Interviewer: The target is a putative bacterial pterin-4-alpha-carbinolamine dehydratase: MNPLDVHTIQQSLENLEGWSYEDDQLRKQYQFGDFSEALAFIVRVGLEAEKESHHPELKNVYNRVEIRLNTHDVGDKVTEKDLRLAGKIDKILR

The starting antibody Fv, numbered sequentially along each chain, is: VH: EVQLQQSGTVLARPGTSVKMSCKASGYRFTIYNIHWVKQRPGQGLEWIGSIYPRRGKANYKQKFKGKAKLTAVTSASTAYMEVNSLTNEDSAVYYCTRQNSLGGLHYWGQGTLVTVSA VL: DIQMTQTTSSLSASLGDRVTIGCRASQDVDKYLNWYQQKPDGAVRLLIYYASRLASGVPSRFSGSGSGTHFSLTISNLEQEDIGTYFCHQDYGIIQTFGSGTKLEIK

Co-folded model of the target and the binder:
Amino acid sequence: MNPLDVHTIQQSLENLEGWSYEDDQLRKQYQFGDFSEALAFIVRVGLEAEKESHHPELKNVYNRVEIRLNTHDVGDKVTEKDLRLAGKIDKILR
Amino acid sequence: EVQLQQSGTVLARPGTSVKMSCKASGYRFTIYNIHWVKQRPGQGLEWIGSIYPRRGKANYKQKFKGKAKLTAVTSASTAYMEVNSLTNEDSAVYYCTRQNSLGGLHYWGQGTLVTVSA
Amino acid sequence: DIQMTQTTSSLSASLGDRVTIGCRASQDVDKYLNWYQQKPDGAVRLLIYYASRLASGVPSRFSGSGSGTHFSLTISNLEQEDIGTYFCHQDYGIIQTFGSGTKLEIK
């Protein structure tokens, strides 16, 4: 498993909905209708992460959720695992 | 391109209700909050409330609870606001607008003018 | 509710000037502070979101700064098209609020 270069990451973001690359992480923000909807989404993300054996950083305040992805085993850089999980997360609200 | 198209001008009598629409296009309607903003003649912008269309969850500023009702029909990509028990104080332009995930109201409808007169 | 205060209700300036419009929140809103321009015809557009991020298609002569409770919008090299009313807005919480607005005129 090797870190992806910035060019590869930026190209891959074109196939994802609303993800950005910042500080060696993939990041996406969400605003839901209330805390309950945000919490339900976080649970769905957690279940998907467990299936992938790859876990995100999750932050929730009020109806806002932020997800940050990178891979600890390669020095906290973005890998294909992060891109795959980002794609799976995008499908939750479809 | 993201567009919010609002329904036309309404002339209404006191004590009646008005229901206005905001048709969205160019994005996934269900996952972005739609906000409604009131502006009386010569006055500033006043936030009314928001709706999350996927679940139909609406939030209201306290003064508009029971006065305004926000709904969304996801199959039509359309948000609605109904204002009841109209008085002269309800004469205003009403905007719908879409909030982005990092915040900010990035896209605005053209406004619906409501005039309440006897 | 969080109150947003714009103490300057109107402002007159010359073409090419640099103007700064202030906004104060009644409680800490972090960086969840946005700026809008309303043109004389009534059209509203977002200029700045998240305190300092420039909205798409907005000229770089617009900039925002601040966090917590004190915020400012700066317009450098003022142009004729900048005539309008400027509103700050907080979206920190679920219940949102606007400032009362600052009307900008070009003399």

Designer: Every binding outcome here is judged from a predicted structure, so both are computed rather than measured.

Interviewer: What does heavy-chain R54→V do in CDR-H2?

Designer: This mutant is predicted to bind much more weakly. The arginine rests against target L93 and hydrogen-bonds to its backbone. Valine's short side chain cannot make that bond, though the mutant has no reliable pose to inspect.

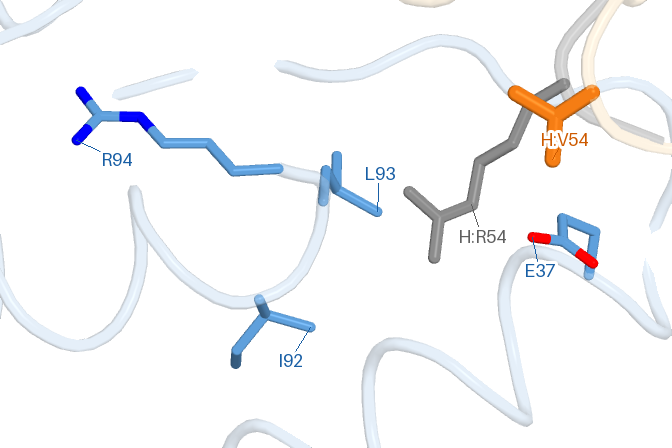
Heavy-chain R54→V overlaid on the earlier pose near target E37 and L93, with the old side chain gray, the new one orange and target residues blue. Dashes in these pictures mark polar contacts in a single prediction; only those that persist from model to model count as bonds in the text.

Interviewer: And light-chain Y92→G, in CDR-L3?

Designer: The modelled interaction gets weaker. Tyrosine lies against target Y62 and bonds through its backbone to target R64, whereas glycine only grazes them. Light-chain D91 gains a salt bridge to R64, apparently too little compensation.

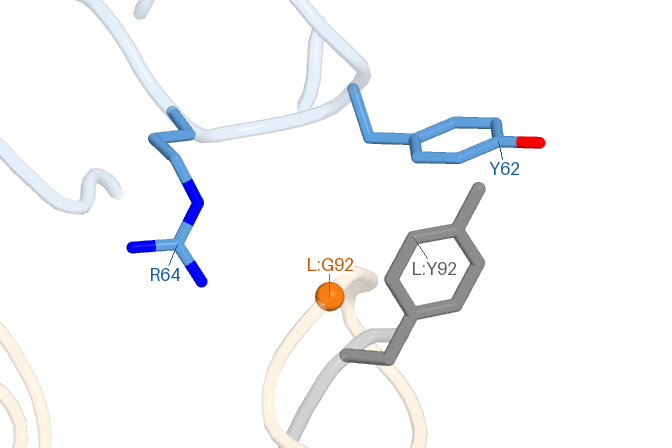
Light-chain Y92→G beside target Y62 and R64.

Interviewer: What about heavy-chain Y52→A, in CDR-H2?

Designer: It is predicted to bind far worse. The ring covers target F32, G33 and E37, a surface probably too broad for alanine. The mutant cannot be placed with confidence.

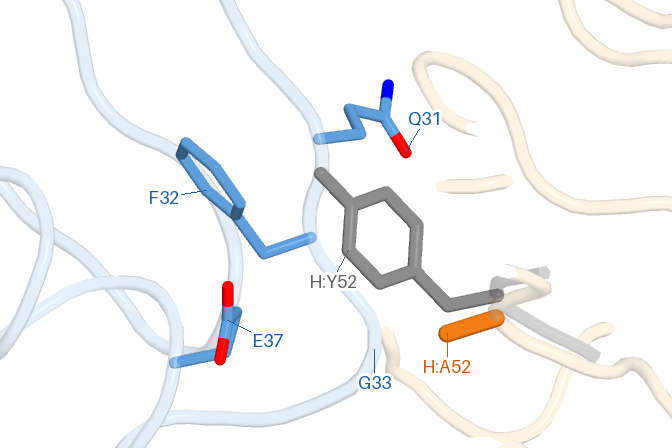
Heavy-chain Y52→A overlaid on the earlier pose near target F32, G33 and E37.

Interviewer: How does light-chain R53→K fare in CDR-L2?

Designer: It is predicted to bind more tightly. Arginine has no consistent contact, while lysine forms a salt bridge with target E22, which seems to outweigh the nearby positive charge of target R27. This becomes the best design so far.

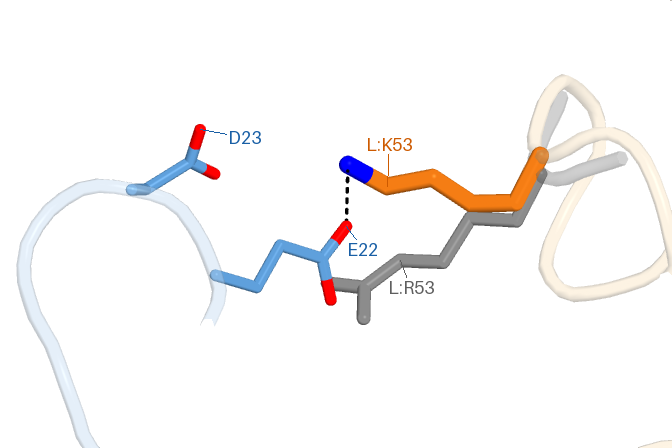
Light-chain R53→K near target E22 and D23, with the old binder overlaid on the new pose.

Interviewer: On that background, what does heavy-chain N33→L do in CDR-H1?

Designer: The modelled interaction gets stronger. A hydrogen bond to the backbone of target F32 gives way to packing against target Q31. In CDR-H3, heavy-chain Q99 gains a bond to the backbone of target Q29, and heavy-chain S101 swaps a bond to target G18 for one to S20. Leucine may help seat both loops, and it is kept.

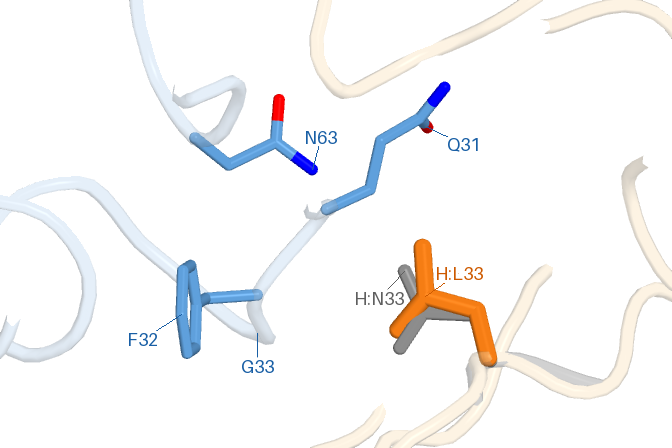
Heavy-chain N33→L beside target Q31, F32 and G33.

Interviewer: What about heavy-chain L102→G with light-chain D30→M/I94→L?

Designer: This mutant is predicted to bind much worse. Heavy-chain 102 trades packing against target S20 and R27 for a backbone bond to Q29. Light-chain 30 loses its salt bridge to target K59, and light-chain 94 leaves target Y62 and N63. The pose also shifts, and no single substitution can be blamed.

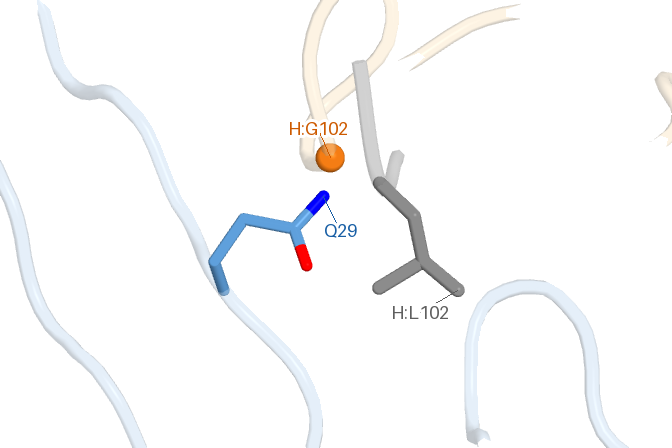
Heavy-chain L102→G near target Q29, with the old binder overlaid on the new pose.

Interviewer: And light-chain D30→E/Y32→G/Y50→R, across CDR-L1 and CDR-L2?

Designer: Predicted binding is far weaker, with no dependable pose. Beforehand, D30 pairs with target K59 and Y50 brushes it, while Y32 hydrogen-bonds to target K59 and E66 and lies against R64. Removing that ring or adding positive charge near K59 could each hurt.

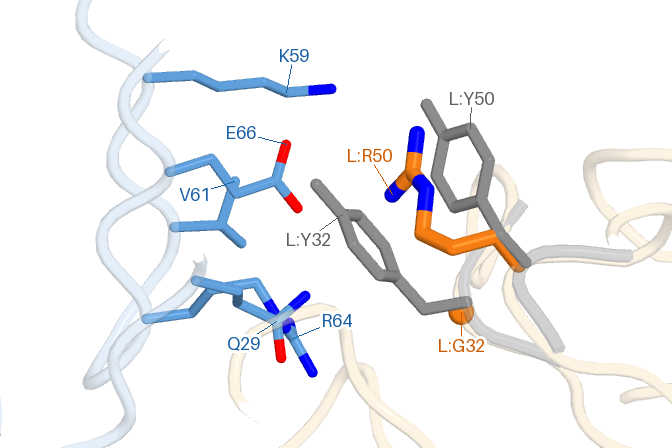
Light-chain Y32→G/Y50→R overlaid on the earlier pose near target K59, R64 and E66.

Interviewer: What comes of heavy-chain G103→S with light-chain D91→A/G93→R?

Designer: The modelled interaction becomes much weaker, and the pose is uncertain. Alanine cannot keep D91's salt bridge to target R64. The glycines skim target Q29 and Y62, so larger residues might also crowd the interface.

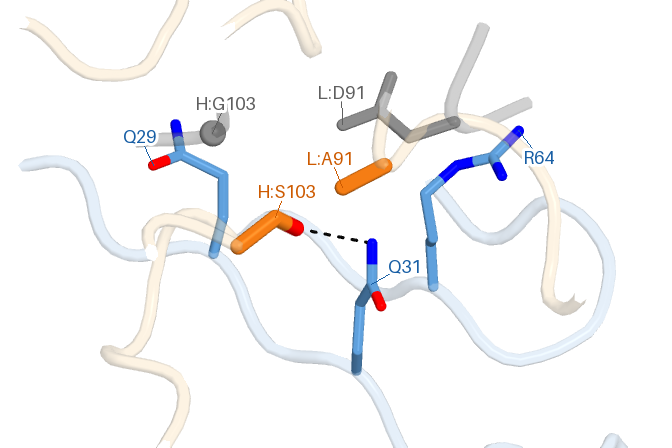
Light-chain D91→A and heavy-chain G103→S near target Q29, Q31 and R64.

Interviewer: How about heavy-chain R28→Y, in CDR-H1?

Designer: It is predicted to bind more weakly. Tyrosine still touches target R94 and removes a like-charge pairing there, but gives up a salt bridge to target E17 and bonds to the backbone of D90 and L93. Those polar contacts appear to matter more.

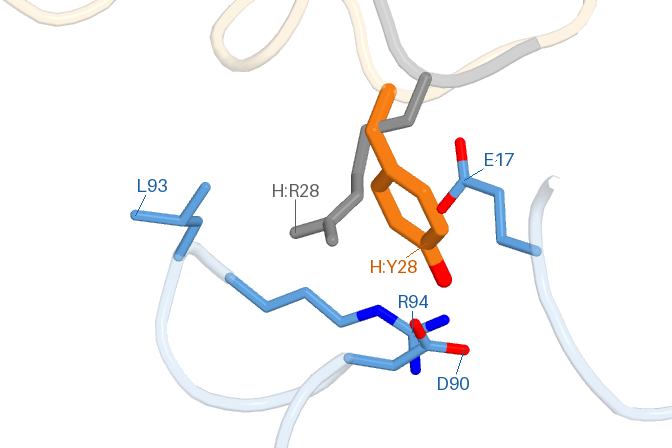
Heavy-chain R28→Y among target E17, D90, L93 and R94.

Interviewer: What does heavy-chain R54→Y do?

Designer: The modelled interaction weakens sharply. Tyrosine merely brushes target R94, losing both the packing and the hydrogen bond at target L93. Taken with valine, this suggests that the site needs arginine's flexible reach and hydrogen-bond donors.

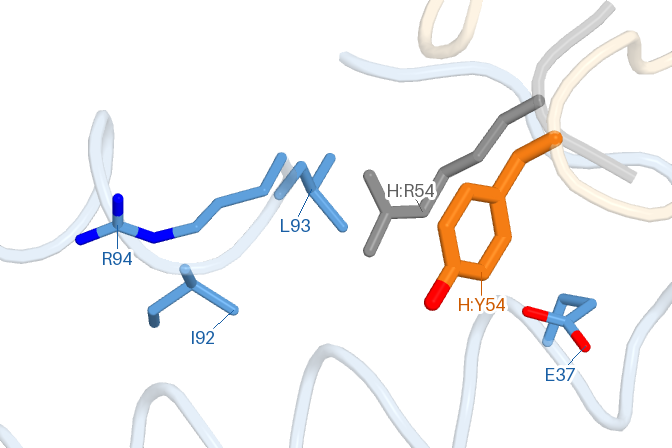
Heavy-chain R54→Y beside target I92, L93 and R94.

Interviewer: And heavy-chain G103→D, in CDR-H3?

Designer: It is predicted to bind worse. Where glycine hardly makes contact, aspartate adds a hydrogen bond to target Q29 and a salt bridge to R64. However, heavy-chain Q99 and S101 and light-chain Y32 lose bonds to target Q29, S20 and E66 respectively, which may outweigh the gain.

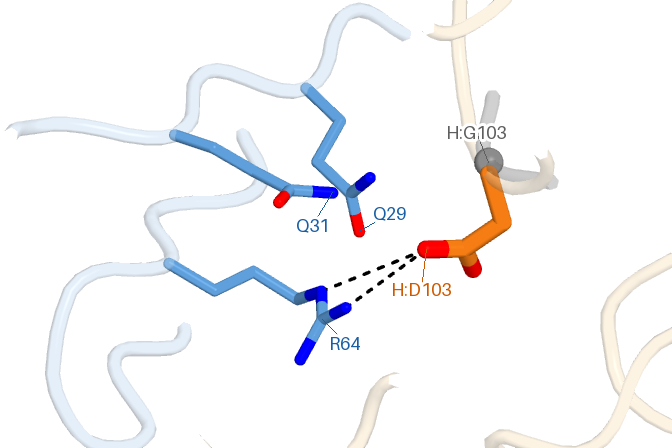
Heavy-chain G103→D beside target Q29, Q31 and R64.

Interviewer: What happens with heavy-chain L33→F?

Designer: Predicted binding is weaker. Leucine sits against target Q31, but phenylalanine meets target G33 in a different pose. The ring may be too bulky for the space leucine fills.

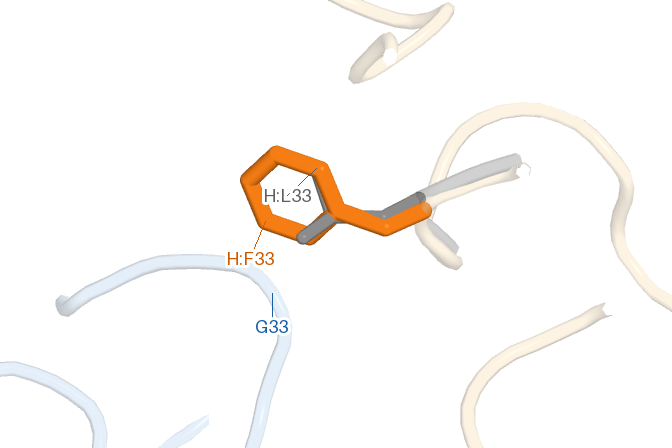
Heavy-chain L33→F near target G33, with the old binder overlaid on the new pose.

Interviewer: What about heavy-chain Q99→V/S101→N with light-chain D91→E?

Designer: This mutant is predicted to bind better. Valine gives up glutamine's bonds to target Q29 and Q31, but the longer light-chain glutamate reaches Q31 while keeping the salt bridge to R64. Asparagine retains serine's contacts with target G18 and S20, though not the backbone bond to Q29, and heavy-chain L102 gains packing against target K28. The credit cannot be divided, and all three substitutions join the best design so far.

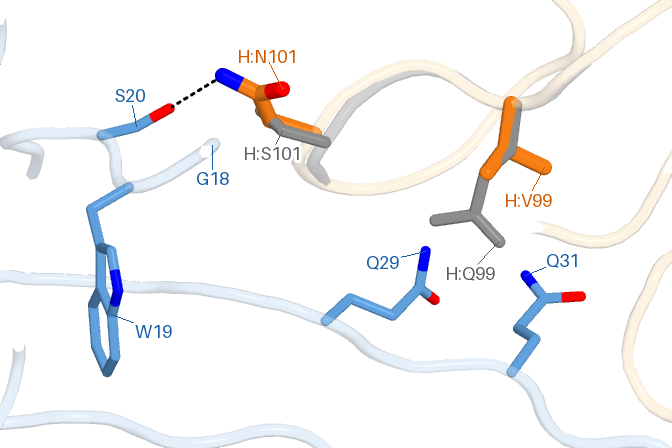
Heavy-chain Q99→V/S101→N near target G18, S20, Q29 and Q31.

Interviewer: From there, what does heavy-chain Y52→I do?

Designer: It is predicted to bind much more weakly. Isoleucine still touches target F32 and G33 but misses E37. As with alanine, the likely lesson is that this patch needs the span of the ring.

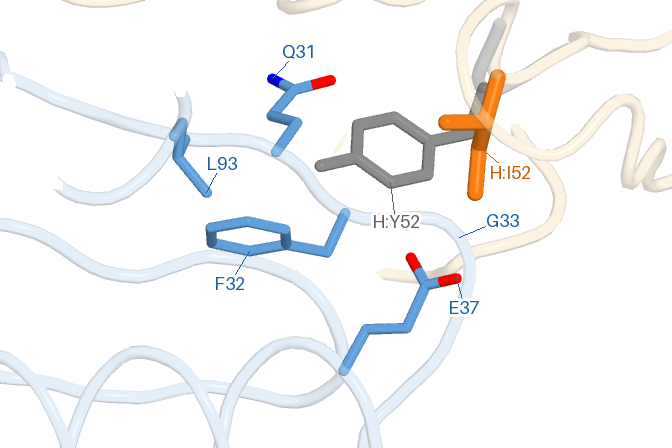
Heavy-chain Y52→I beside target F32, G33 and E37.

Interviewer: And heavy-chain N101→L?

Designer: The modelled interaction gets far weaker. Leucine leaves target G18 and S20 to lie against F32 and make a backbone bond with Q31. Serine and asparagine can both hydrogen-bond to S20, so a small polar side chain seems to suit this spot.

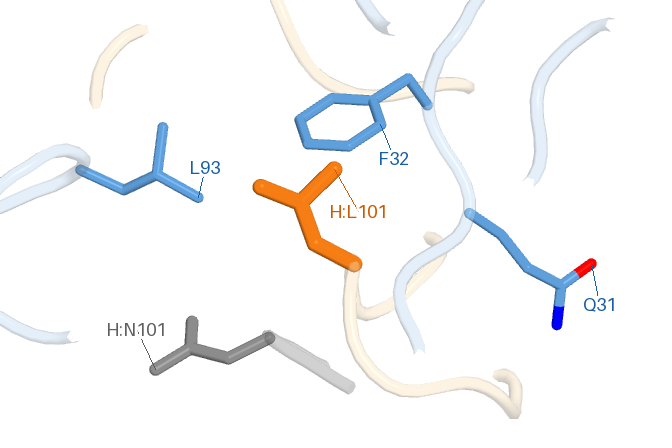
Heavy-chain N101→L near target Q31, F32 and L93, with the old binder overlaid on the new pose.

Interviewer: How does light-chain E91→N fare?

Designer: It is predicted to bind worse. Its backbone still bonds to target R64, but the salt bridge and the bond to target Q31 disappear, plausibly because asparagine is neutral and shorter.

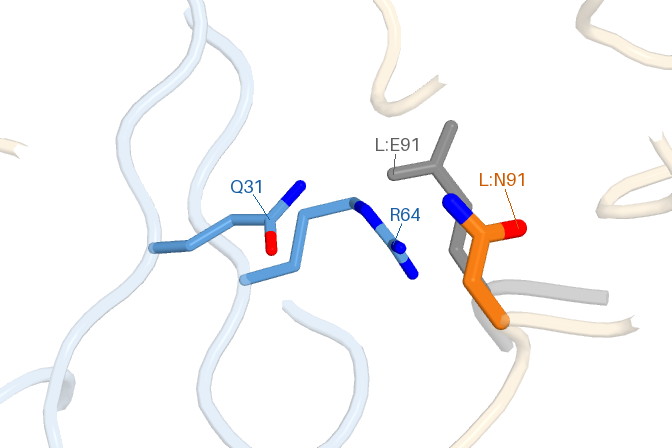
Light-chain E91→N beside target Q31 and R64.

Interviewer: What about heavy-chain I31→L/R54→S/L102→R?

Designer: Predicted binding is much weaker. Leucine at 31 preserves packing against target L93, but serine at 54 loses its hold on that residue. Arginine at 102 keeps touching target S20 and bonds through its backbone to R27, but no longer packs against R27 and K28. The earlier single substitutions make losing R54 a likely contributor.

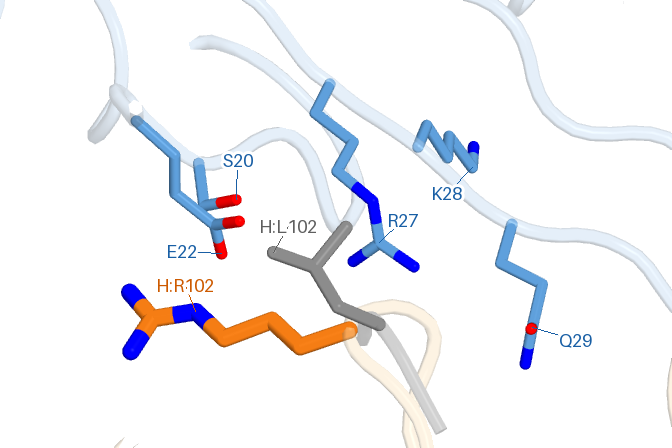
Heavy-chain L102→R near target S20, R27 and K28.

Interviewer: And heavy-chain L102→D with light-chain Y32→L/Y50→F?

Designer: This mutant is predicted to bind far worse. Aspartate exchanges leucine's packing for a salt bridge with target R27. Light-chain L32 still meets target R64 but cannot hydrogen-bond to K59 and E66, and light-chain F50 loses a faint contact with K59. The bridge from light-chain E91 to R64 also goes, so several causes are possible.

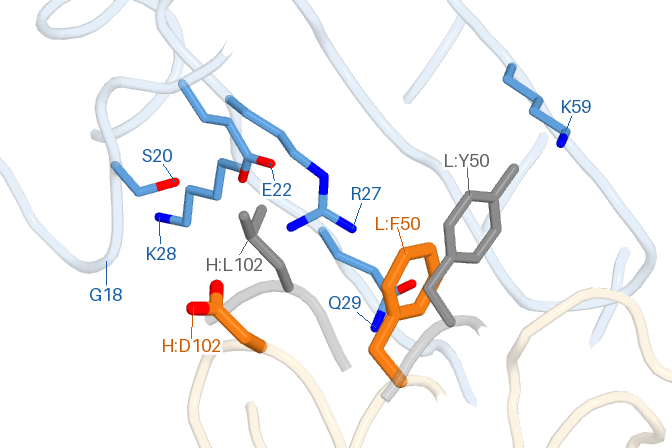
Heavy-chain L102→D and light-chain Y50→F near target S20, R27, K28 and K59.

Interviewer: Which design is best overall?

Designer: The one carrying heavy-chain N33→L/Q99→V/S101→N and light-chain R53→K/D91→E. It is predicted to bind much more tightly than the start, with a confidently modelled interface.

Its sequence is: VH: EVQLQQSGTVLARPGTSVKMSCKASGYRFTIYLIHWVKQRPGQGLEWIGSIYPRRGKANYKQKFKGKAKLTAVTSASTAYMEVNSLTNEDSAVYYCTRVNNLGGLHYWGQGTLVTVSA VL: DIQMTQTTSSLSASLGDRVTIGCRASQDVDKYLNWYQQKPDGAVRLLIYYASKLASGVPSRFSGSGSGTHFSLTISNLEQEDIGTYFCHQEYGIIQTFGSGTKLEIK

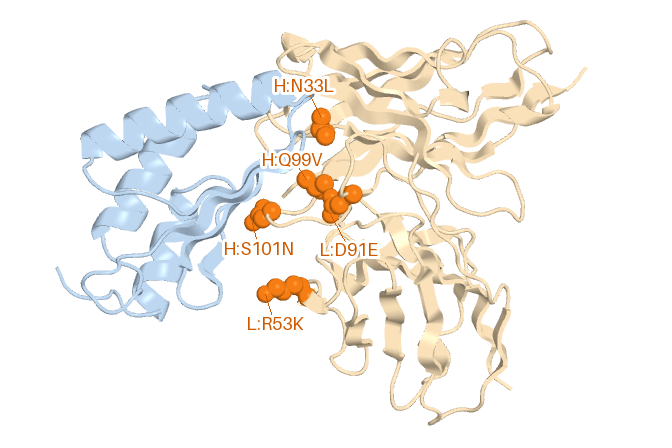
The final complex, with the target pale blue, the binder pale orange and side chains that differ from the start as orange spheres.

Interviewer: What does this target want from a binder?

Designer: On the heavy chain, the predictions most clearly favor tyrosine at 52 across target F32, G33 and E37, arginine at 54 against target L93, and a small polar residue at 101 bonding to target S20. They also favor arginine at 28 beside target E17 and a medium-sized hydrophobic residue, leucine, at 33 against target Q31.

On the light chain, they favor lysine at 53 for target E22, an acid at 91 for target R64, and tyrosine at 92 against target Y62. Light-chain D30 and Y32 and heavy-chain L102 look worth keeping too, though that evidence comes only from combined substitutions.

The predictions argue against trimming the contacting tyrosines, replacing heavy-chain R54, or putting a bulky ring at heavy-chain 33. They also caution against adding a salt bridge at the cost of neighbouring hydrogen bonds, as aspartate does at heavy-chain 103.